Biochemist: The target is a JAB domain-containing protein from Rhodanobacteraceae: MTTQLKCTPQIIETTLRHLREGGEHDVETVVLWLGHATAEVTQITEAYRPDQVATFDRFHISSEAMRAVMAHLRKTRAKIVAQVHSHPREAFHSAADDEWAIVRHAGAHSLVVPNFAEDTTLNNFFDQVAAYELSSDDRWMHIELRTALKLEEP

The starting minibinder is: MIKELISATKKIIKILYSILRELMDSDEDLDDAVAEVWDMLDDAREILEELRELYRKENGGDEDEEIN

Modelled complex:
Amino acid sequence: MTTQLKCTPQIIETTLRHLREGGEHDVETVVLWLGHATAEVTQITEAYRPDQVATFDRFHISSEAMRAVMAHLRKTRAKIVAQVHSHPREAFHSAADDEWAIVRHAGAHSLVVPNFAEDTTLNNFFDQVAAYELSSDDRWMHIELRTALKLEEP
Amino acid sequence: MIKELISATKKIIKILYSILRELMDSDEDLDDAVAEVWDMLDDAREILEELRELYRKENGGDEDEEIN
């Protein structure tokens, strides 16, 4: 069953700001969506940018940065429910994205934003962003973002 | 053979991700264990990249899927 994500517009705007900051330096960026899962709905409560080193076409999170992420999750009682990262050009899941995803539980989501988020806004987010969900057999399945993600007001 | 080593390395990576998921789901403070498994994944990634490069040089092709 596909998990339904809910977030506020502010989560998307914060995410895009981080991705554009990386794009200003011609590097990819990854942002984690943190939240809480209930029955069939996952509520996203925070867009979290882990410390990272990135290049034009990849990013890397050190074990120290992952330690910091885990401490933050414990403090806020949240889980990592999705990852959102930028590409220099097209929005798609590469083989490297498939193999080295940060979140890897069934129902996890991965979103890819094109062109270093240069022209991506809240208004065109659902048109530009490619979305994937991890299946129970560990395959990243392309999904329709409009069916997977619902915007809500704070 | 290099191909068999690539297959074995991929299996190890799957095991490491399974362990990581269990650690991250725990209510306990397992931050150090998560960091250790994360370092093991980094090491496995480097090994896999080296093995794939050796396979390409030996066989004139690669085992990797096309990206485009």
């Amino acid at each position: 069953m596909t998990t339904q994500l809910k977030c506020t517009p502010q989560i998307i705007e914060t995410t895009l700001r981080h991705l554009r900051e990386g794009g200003e330096h011609d590097v990819e960026t990854v942002v984690l969506w943190l939240g809480h899962a209930t029955a069939e709905v996952t509520q996203i409560t925070e867009a979290y940018r882990p410390d990272q080193v990135a290049t034009f076409d990849r990013f890397h999170i050190s074990s120290e940065a992952m330690r910091a992420v885990m401490a933050h999750l414990r403090k806020t009682r949240a889980k990592i429910v999705a990852q959102v990262h930028s590409h220099p050009r097209e929005a798609f899941h590469s083989a490297a994205d498939d193999e080295w995803a940060i979140v890897r539980h069934a129902g996890a989501h991965s979103l890819v934003v094109p062109n270093f988020a240069e022209d991506t806004t809240l208004n065109n987010f659902f048109d530009q962003v490619a979305a994937y969900e991890l299946s129970s057999d560990d395959r990243w399945m392309h999904i329709e973002l409009r069916t997977a993600l619902k915007l809500e007001e704070p | 053979m290099i191909k068999e080593l690539i297959s074995a390395t991929k299996k190890i990576i799957k095991i490491l991700y399974s362990i990581l998921r269990e650690l991250m789901d725990s209510d306990e403070d397992l931050d150090d264990a998560v960091a250790e498994v994360w370092d093991m994944l980094d090491d496995a990634r480097e090994i896999l990249e080296e093995l794939r490069e050796l396979y390409r040089k030996e066989n004139g092709g690669d085992e990797d899927e096309e990206i485009n």

Structural biologist: Every structure and binding outcome here is a computed prediction, not a measurement.

Biochemist: The first round changes the binder's Trp38 to Tyr. In helix 2, this tryptophan hydrogen-bonds to the backbone of target Ile61 and rests against Ser63, Met66 and Ile102. Does the mutation weaken the predicted interaction?

Structural biologist: Yes, greatly. Tyrosine keeps target Ser63 and Met66 but loses Ile102 and the hydrogen bond, and binder Asp42 stops leaning on target His60. The site probably suits the indole, which combines a broad face with a well-placed NH donor.

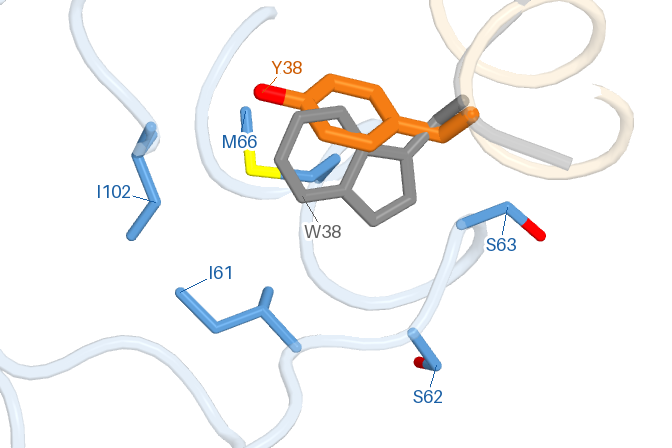
Binder Trp38 to Tyr, with the old side chain gray, the new one orange, and target residues including Ile61, Met66 and Ile102 blue. Each close-up shows one of several predicted models, with close polar atoms joined by dashes; only those that persist from model to model count as bonds in the text.

Biochemist: What about Trp38 to Gln, at that same site? Is the effect on predicted affinity positive, negative or null?

Structural biologist: Negative. Glutamine gives up the same contacts as tyrosine, and binder Tyr17 loses its hydrogen bonds to the backbone of target Glu99 and Ala101. New contacts elsewhere, including a salt bridge from binder Asp27 to target Lys79, may soften the loss.

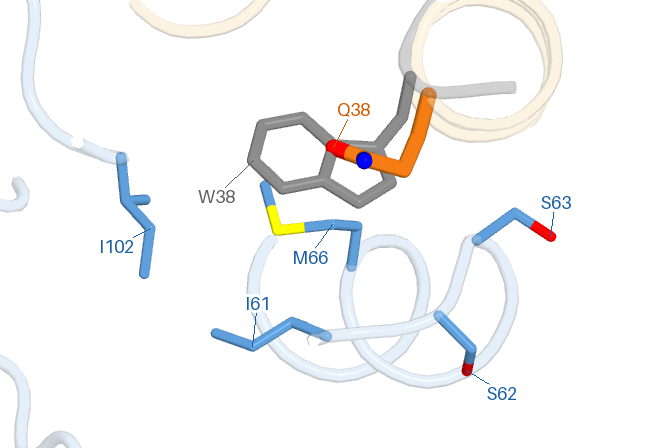
Binder Trp38 to Gln beside target Ile61, Ser63, Met66 and Ile102.

Biochemist: Next is Asp31 to Glu in binder helix 2. The aspartate touches target Met70 and forms a salt bridge with Arg74. Is that bad news for binding?

Structural biologist: No, good news: predicted binding rises, and this becomes the incumbent. Glutamate keeps those contacts and adds target Arg67 and Ala71, while binder Met24 and Val34 pick up target Met66. The extra methylene likely lets it lie along the target helix while still pairing with the arginine.

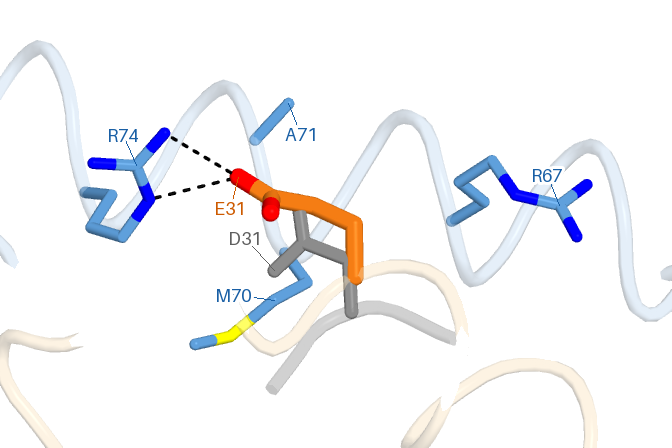
Binder Asp31 to Glu beside target Arg67, Met70, Ala71 and Arg74.

Biochemist: Now the binder takes Ile15 to Thr and Arg45 to Leu. Ile15, in helix 1, has no consistent target contact, while Arg45, in helix 2, lies against target Trp100. Does the pair weaken the interaction?

Structural biologist: Yes, the modelled interaction weakens. Thr15 makes no lasting contact and Leu45 still meets target Trp100, but binder Ile13 loses that ring. Packing there may be disturbed, though this round cannot separate the mutations.

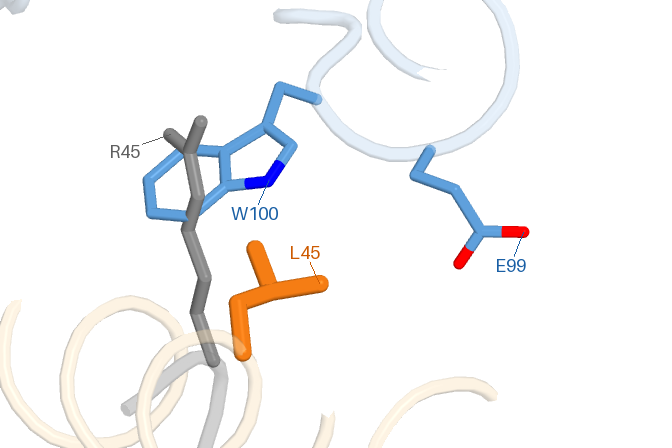
Binder Arg45 to Leu beside target Glu99 and Trp100.

Biochemist: Take Arg21 to Lys with Glu31 to Tyr. Binder Arg21, in helix 1, touches target His105, and Glu31 has its salt bridge to target Arg74. Positive, negative or null?

Structural biologist: Strongly negative for predicted affinity. Lys21 keeps target His105. Tyr31 touches target Met70, Ala71 and Arg74, but loses Arg67 and cannot form a salt bridge. Trading the acid for a bulky ring is a plausible cause, though the lysine may contribute.

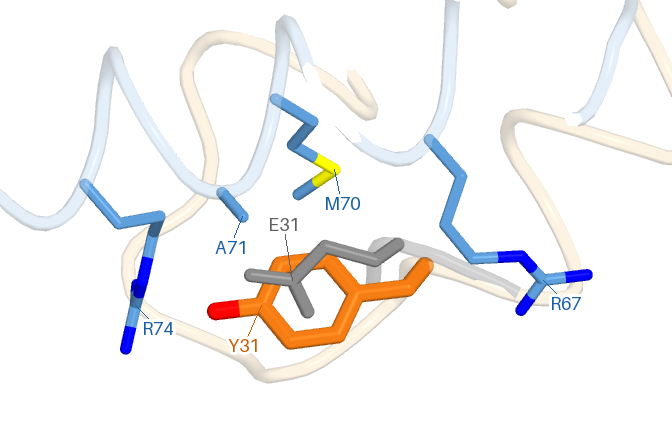
Binder Glu31 to Tyr beside target Arg67, Met70, Ala71 and Arg74.

Biochemist: In binder helix 1, Met24 nestles among target Met66, Met70 and Ile80. Is Met24 to Gln bad news?

Structural biologist: Yes, predicted binding suffers badly. Glutamine retains only target Met70, and binder Glu31 loses target Arg67. The side chains are similar in length, so the likely trouble is a polar amide on a greasy patch.

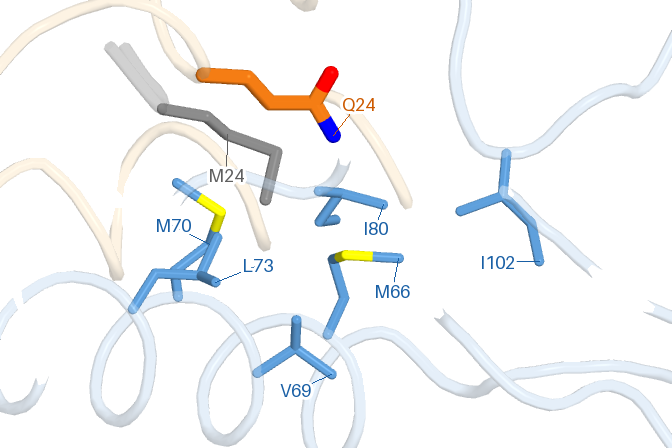
Binder Met24 to Gln beside target Met66, Met70, Leu73 and Ile80.

Biochemist: Its neighbour on the binder, Asp25, hydrogen-bonds through its backbone to target Lys79. Does Asp25 to Gln weaken the interaction?

Structural biologist: No, the predicted interaction is essentially unaffected, and the incumbent stays. Glutamine makes the same bond, presumably because a main-chain contact asks little of the side chain.

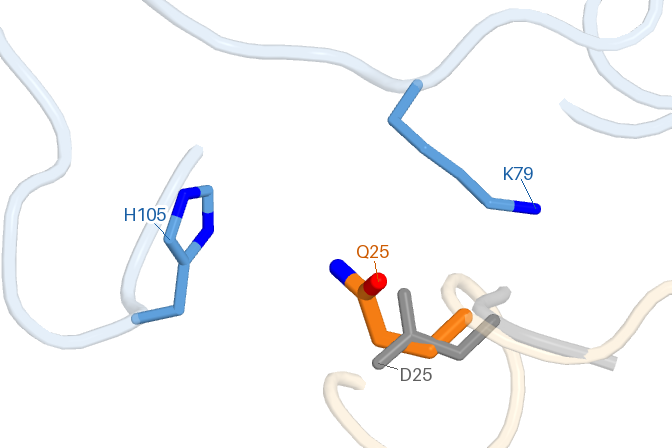
Binder Asp25 to Gln beside target Lys79 and His105.

Biochemist: Binder Glu31 spans target Arg67, Met70 and Ala71 and pairs with Arg74. Which way does Glu31 to Asn move affinity, if at all?

Structural biologist: Down, in the prediction. Asparagine keeps target Met70 and hydrogen-bonds to Arg74, but the salt bridge goes, as do Arg67 and Ala71. Being both shorter and neutral, it probably gives up useful reach and charge together.

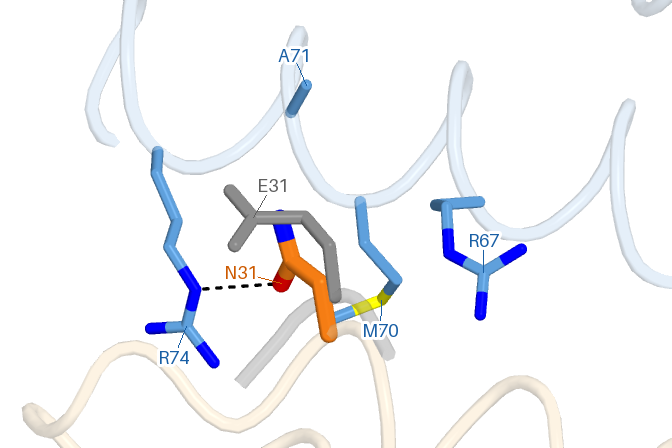
Binder Glu31 to Asn beside target Arg67, Met70, Ala71 and Arg74.

Biochemist: Then comes Trp38 to Leu, replacing the binder ring that bonds to target Ile61 and covers Ser63, Met66 and Ile102. Bad news?

Structural biologist: Yes, predicted binding falls sharply. The complex has no reliable modelled arrangement, so I cannot describe new contacts. Together with tyrosine and glutamine, this suggests that hydrophobicity, aromaticity or polarity alone cannot stand in for the indole.

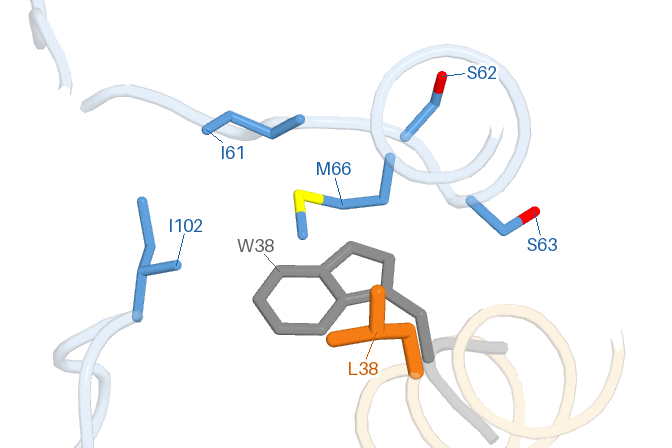
Binder Trp38 to Leu beside target Ile61, Ser63, Met66 and Ile102.

Biochemist: This round pairs Glu28 to Tyr with Glu31 to Met. Glu28, in the binder's loop, only grazes target Met70 and Arg74, while Glu31 forms its salt bridge to that arginine. Does the interaction weaken?

Structural biologist: Yes, it is predicted to weaken greatly. The Tyr28 backbone hydrogen-bonds to target Arg74, and Met31 preserves the packing against Arg67, Met70 and Ala71 without the salt bridge. Removing both acids near these arginines may be costly, but neither mutation is isolated.

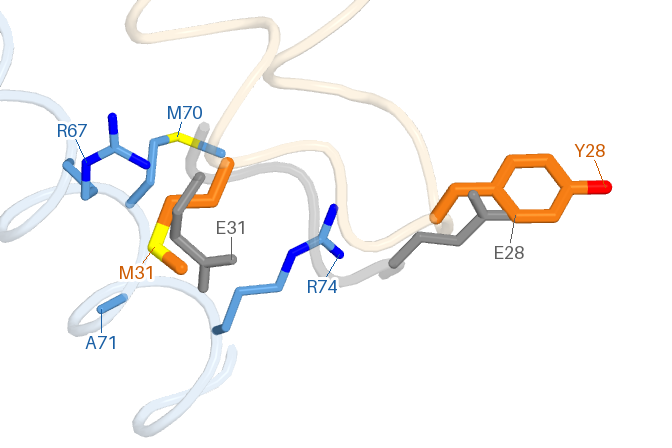
Binder Glu31 to Met and Glu28 to Tyr beside target Arg67, Met70, Ala71 and Arg74.

Biochemist: Leu41, in binder helix 2, just brushes target Trp100. Is Leu41 to Met positive, negative or null?

Structural biologist: Negative by a wide margin, as computed. Methionine makes no persistent target contact. Binder Ile13 loses target Trp100, and binder Tyr17 switches its hydrogen bond from the backbone of target Ala101 to that of Arg104. Leucine may brace its neighbours, since its own slight contact hardly explains the drop.

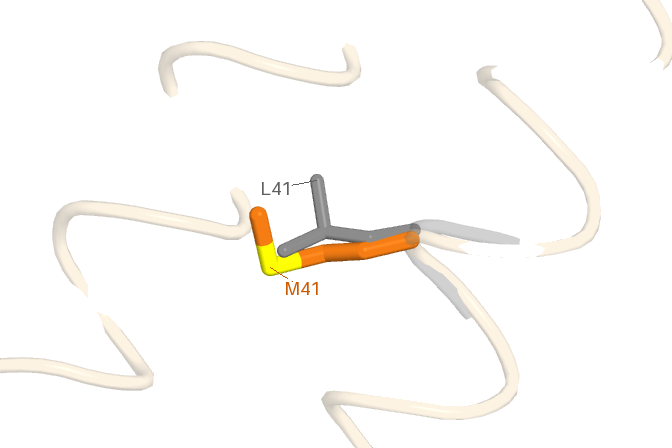
Binder Leu41 to Met, with no target residue close enough to be drawn.

Biochemist: Is Met24 to Lys bad news, given the binder methionine's seat among target Met66, Met70 and Ile80?

Structural biologist: Yes, expected binding suffers heavily. Like glutamine, lysine holds only target Met70, and binder Val34 also loses target Met66. A charged tip seems as unwelcome on this nonpolar surface as an amide.

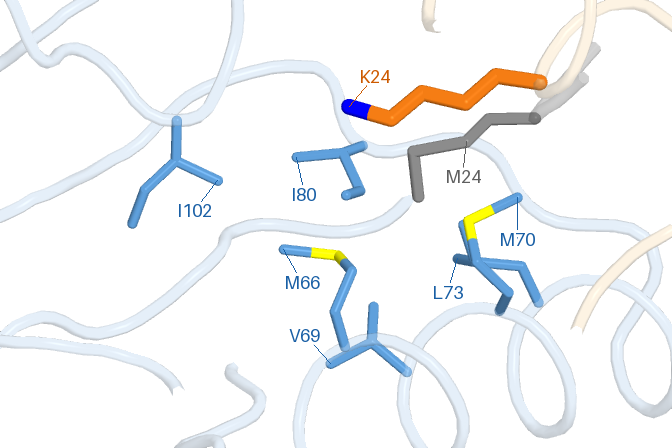
Binder Met24 to Lys beside target Met66, Met70, Leu73 and Ile80.

Biochemist: Now Glu31 to Tyr comes with Arg52 to Trp. These binder helix 2 residues form salt bridges with target Arg74 and Glu99, respectively. Does the pair weaken the interaction?

Structural biologist: Yes, severely in the model, and the binder shifts on the target. Tyr31 meets target Met70, Leu73 and Arg74, while Trp52 finds no stable partner. Losing charge pairs at opposite ends of the helix may let it slide, though I cannot apportion the blame.

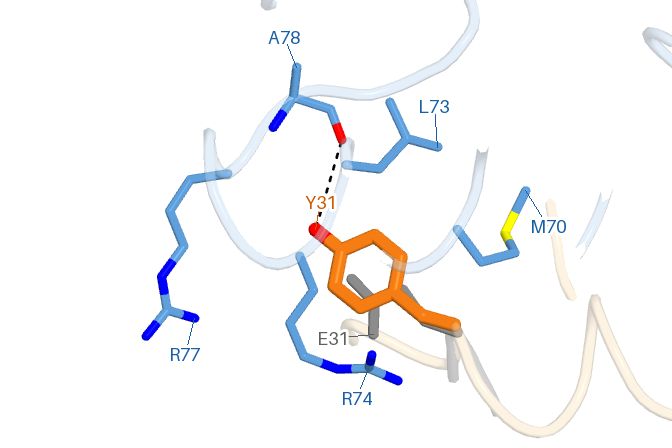
Binder Glu31 to Tyr beside target Met70, Leu73 and Arg74, with the old binder laid onto the new pose.

Biochemist: Next are Asp25 to Met and Val34 to Tyr. Binder Asp25 has its backbone bond to target Lys79, and Val34, in helix 2, touches target Met66 and Met70. Positive, negative or null?

Structural biologist: Positive for predicted affinity, so both mutations join Glu31 in the new incumbent. Tyr34 lies against the same methionines, while Met25 only skims target Lys79. That lysine now bonds to the backbone of binder Met24 and forms a salt bridge with binder Asp27. An aromatic ring may cover the methionines better than valine, but either mutation could be responsible.

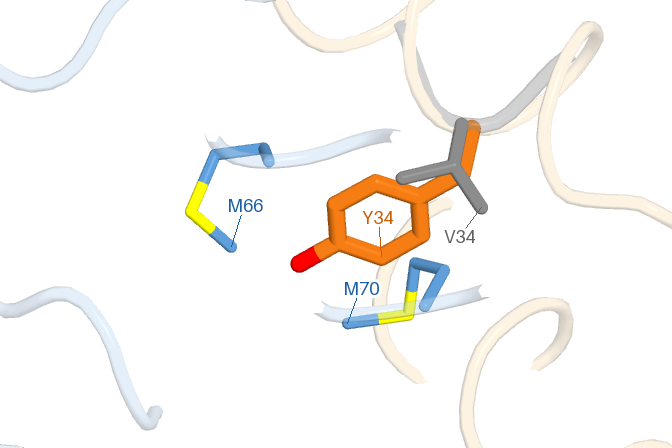
Binder Val34 to Tyr beside target Met66 and Met70.

Biochemist: Neither Met40 nor Glu46, in binder helix 2, keeps up a target contact. Is Met40 to Ala with Glu46 to Tyr bad news?

Structural biologist: No, it's neutral news for predicted binding, and the incumbent is unchanged. Neither replacement engages the target, which probably explains the tolerance.

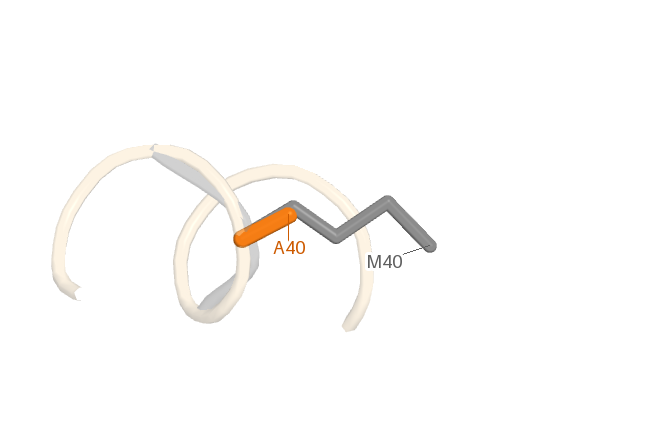
Binder Met40 to Ala, with no target residue near enough to be drawn.

Biochemist: Suppose Glu46 to Tyr, away from the target, comes with Arg45 to Leu, where the binder's arginine rests on target Trp100. Does that weaken the interaction?

Structural biologist: Yes, the prediction is much weaker. Tyr46 stays clear and Leu45 still touches target Trp100, but binder Ile13 loses that ring and binder Asp27 loses its salt bridge to target Lys79. Tyr46 is tolerated alongside Ala40, so suspicion falls on the leucine.

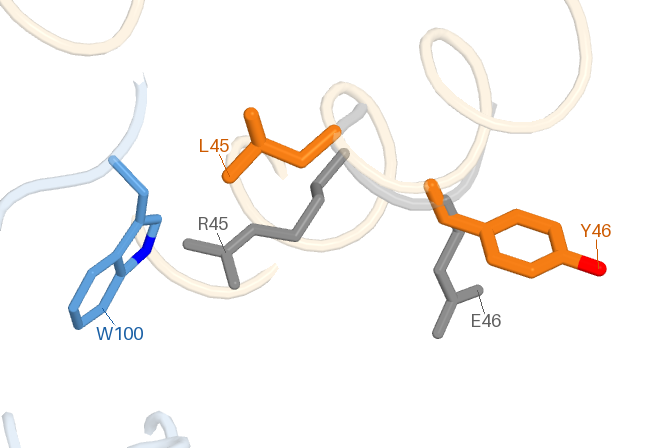
Binder Arg45 to Leu and Glu46 to Tyr, with target Trp100.

Biochemist: And Arg45 to Leu alone, facing that same target tryptophan? Positive, negative or null?

Structural biologist: Strongly negative in the model, so this mutation suffices. Leucine touches target Trp100, yet binder Ile13 and Leu48 both lose it, and the Asp27 salt bridge goes again. Arginine's long, flat-ended cation can stack on an indole and may hold the ring where its neighbours can reach it.

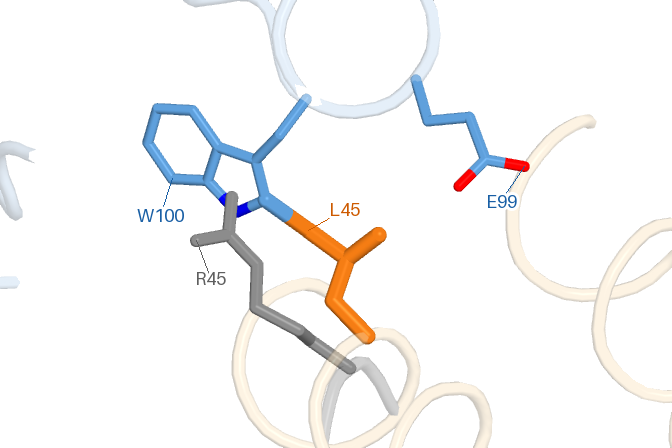
Binder Arg45 to Leu alone, beside target Glu99 and Trp100.

Biochemist: Consider Arg21 to Glu with Glu31 to Thr. Binder Arg21 now hydrogen-bonds to the backbone of target Arg104 and touches His105. Glu31 contacts target Met70 and Ala71 and pairs with Arg74. Bad news?

Structural biologist: No, predicted binding is about level, and the incumbent stands. Glu21 keeps the arginine's contacts, adding packing against target Arg104 and a hydrogen bond to His105. Thr31 touches target Arg67, Met70 and Ala71, but its salt bridge is gone, as are those of binder Asp27 and Asp29. Gains at position 21 may offset those losses, though neither mutation is seen alone.

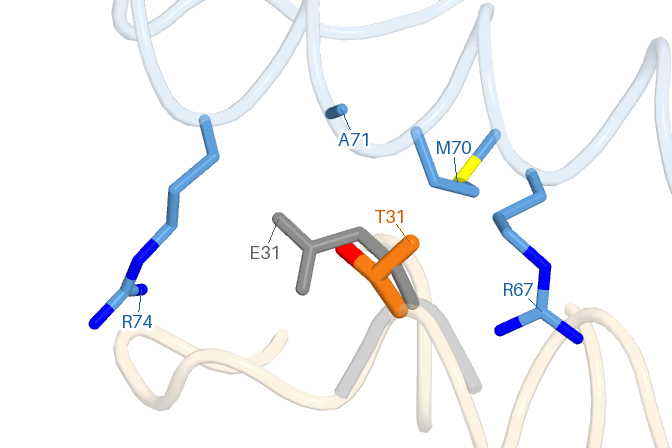
Binder Glu31 to Thr beside target Arg67, Met70, Ala71 and Arg74.

Biochemist: Which design comes out best overall?

Structural biologist: The one with Asp25 to Met, Asp31 to Glu and Val34 to Tyr. It has a confidently modelled interface and is predicted to bind better than the start: MIKELISATKKIIKILYSILRELMMSDEDLEDAYAEVWDMLDDAREILEELRELYRKENGGDEDEEIN

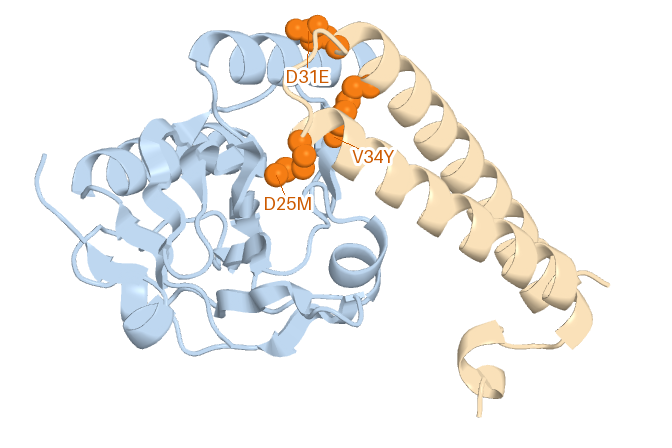
The whole final complex, with the target pale blue, the binder pale orange and the side chains that differ from the start as orange spheres.

Biochemist: So what does this target want from a binder?

Structural biologist: The predictions favor a nonpolar core edged with charge pairs. Binder position 38 wants tryptophan, to bond to the backbone of target Ile61 and reach Ile102. Position 24 wants a nonpolar side chain such as methionine against target Met70 and Ile80. Tyrosine at 34 fits over target Met66 and Met70, though it shares its credit with Met25. Around target Trp100, the models prefer the binder's Arg45 and Leu41, with Ile13 and Leu48 in contact.

At the edges, they favor glutamate at binder position 31, facing target Arg74, although threonine passes when paired with Glu21. The best design also keeps salt bridges from binder Asp27, Asp29, Asp32 and Arg52 to target Lys79, Arg74, Arg67 and Glu99, respectively. Binder positions 25, 40 and 46 look tolerant. The predictions argue against replacing Trp38, putting a polar or charged group at 24, using methionine at 41 or leucine at 45, and giving up charge pairs without gaining contacts elsewhere.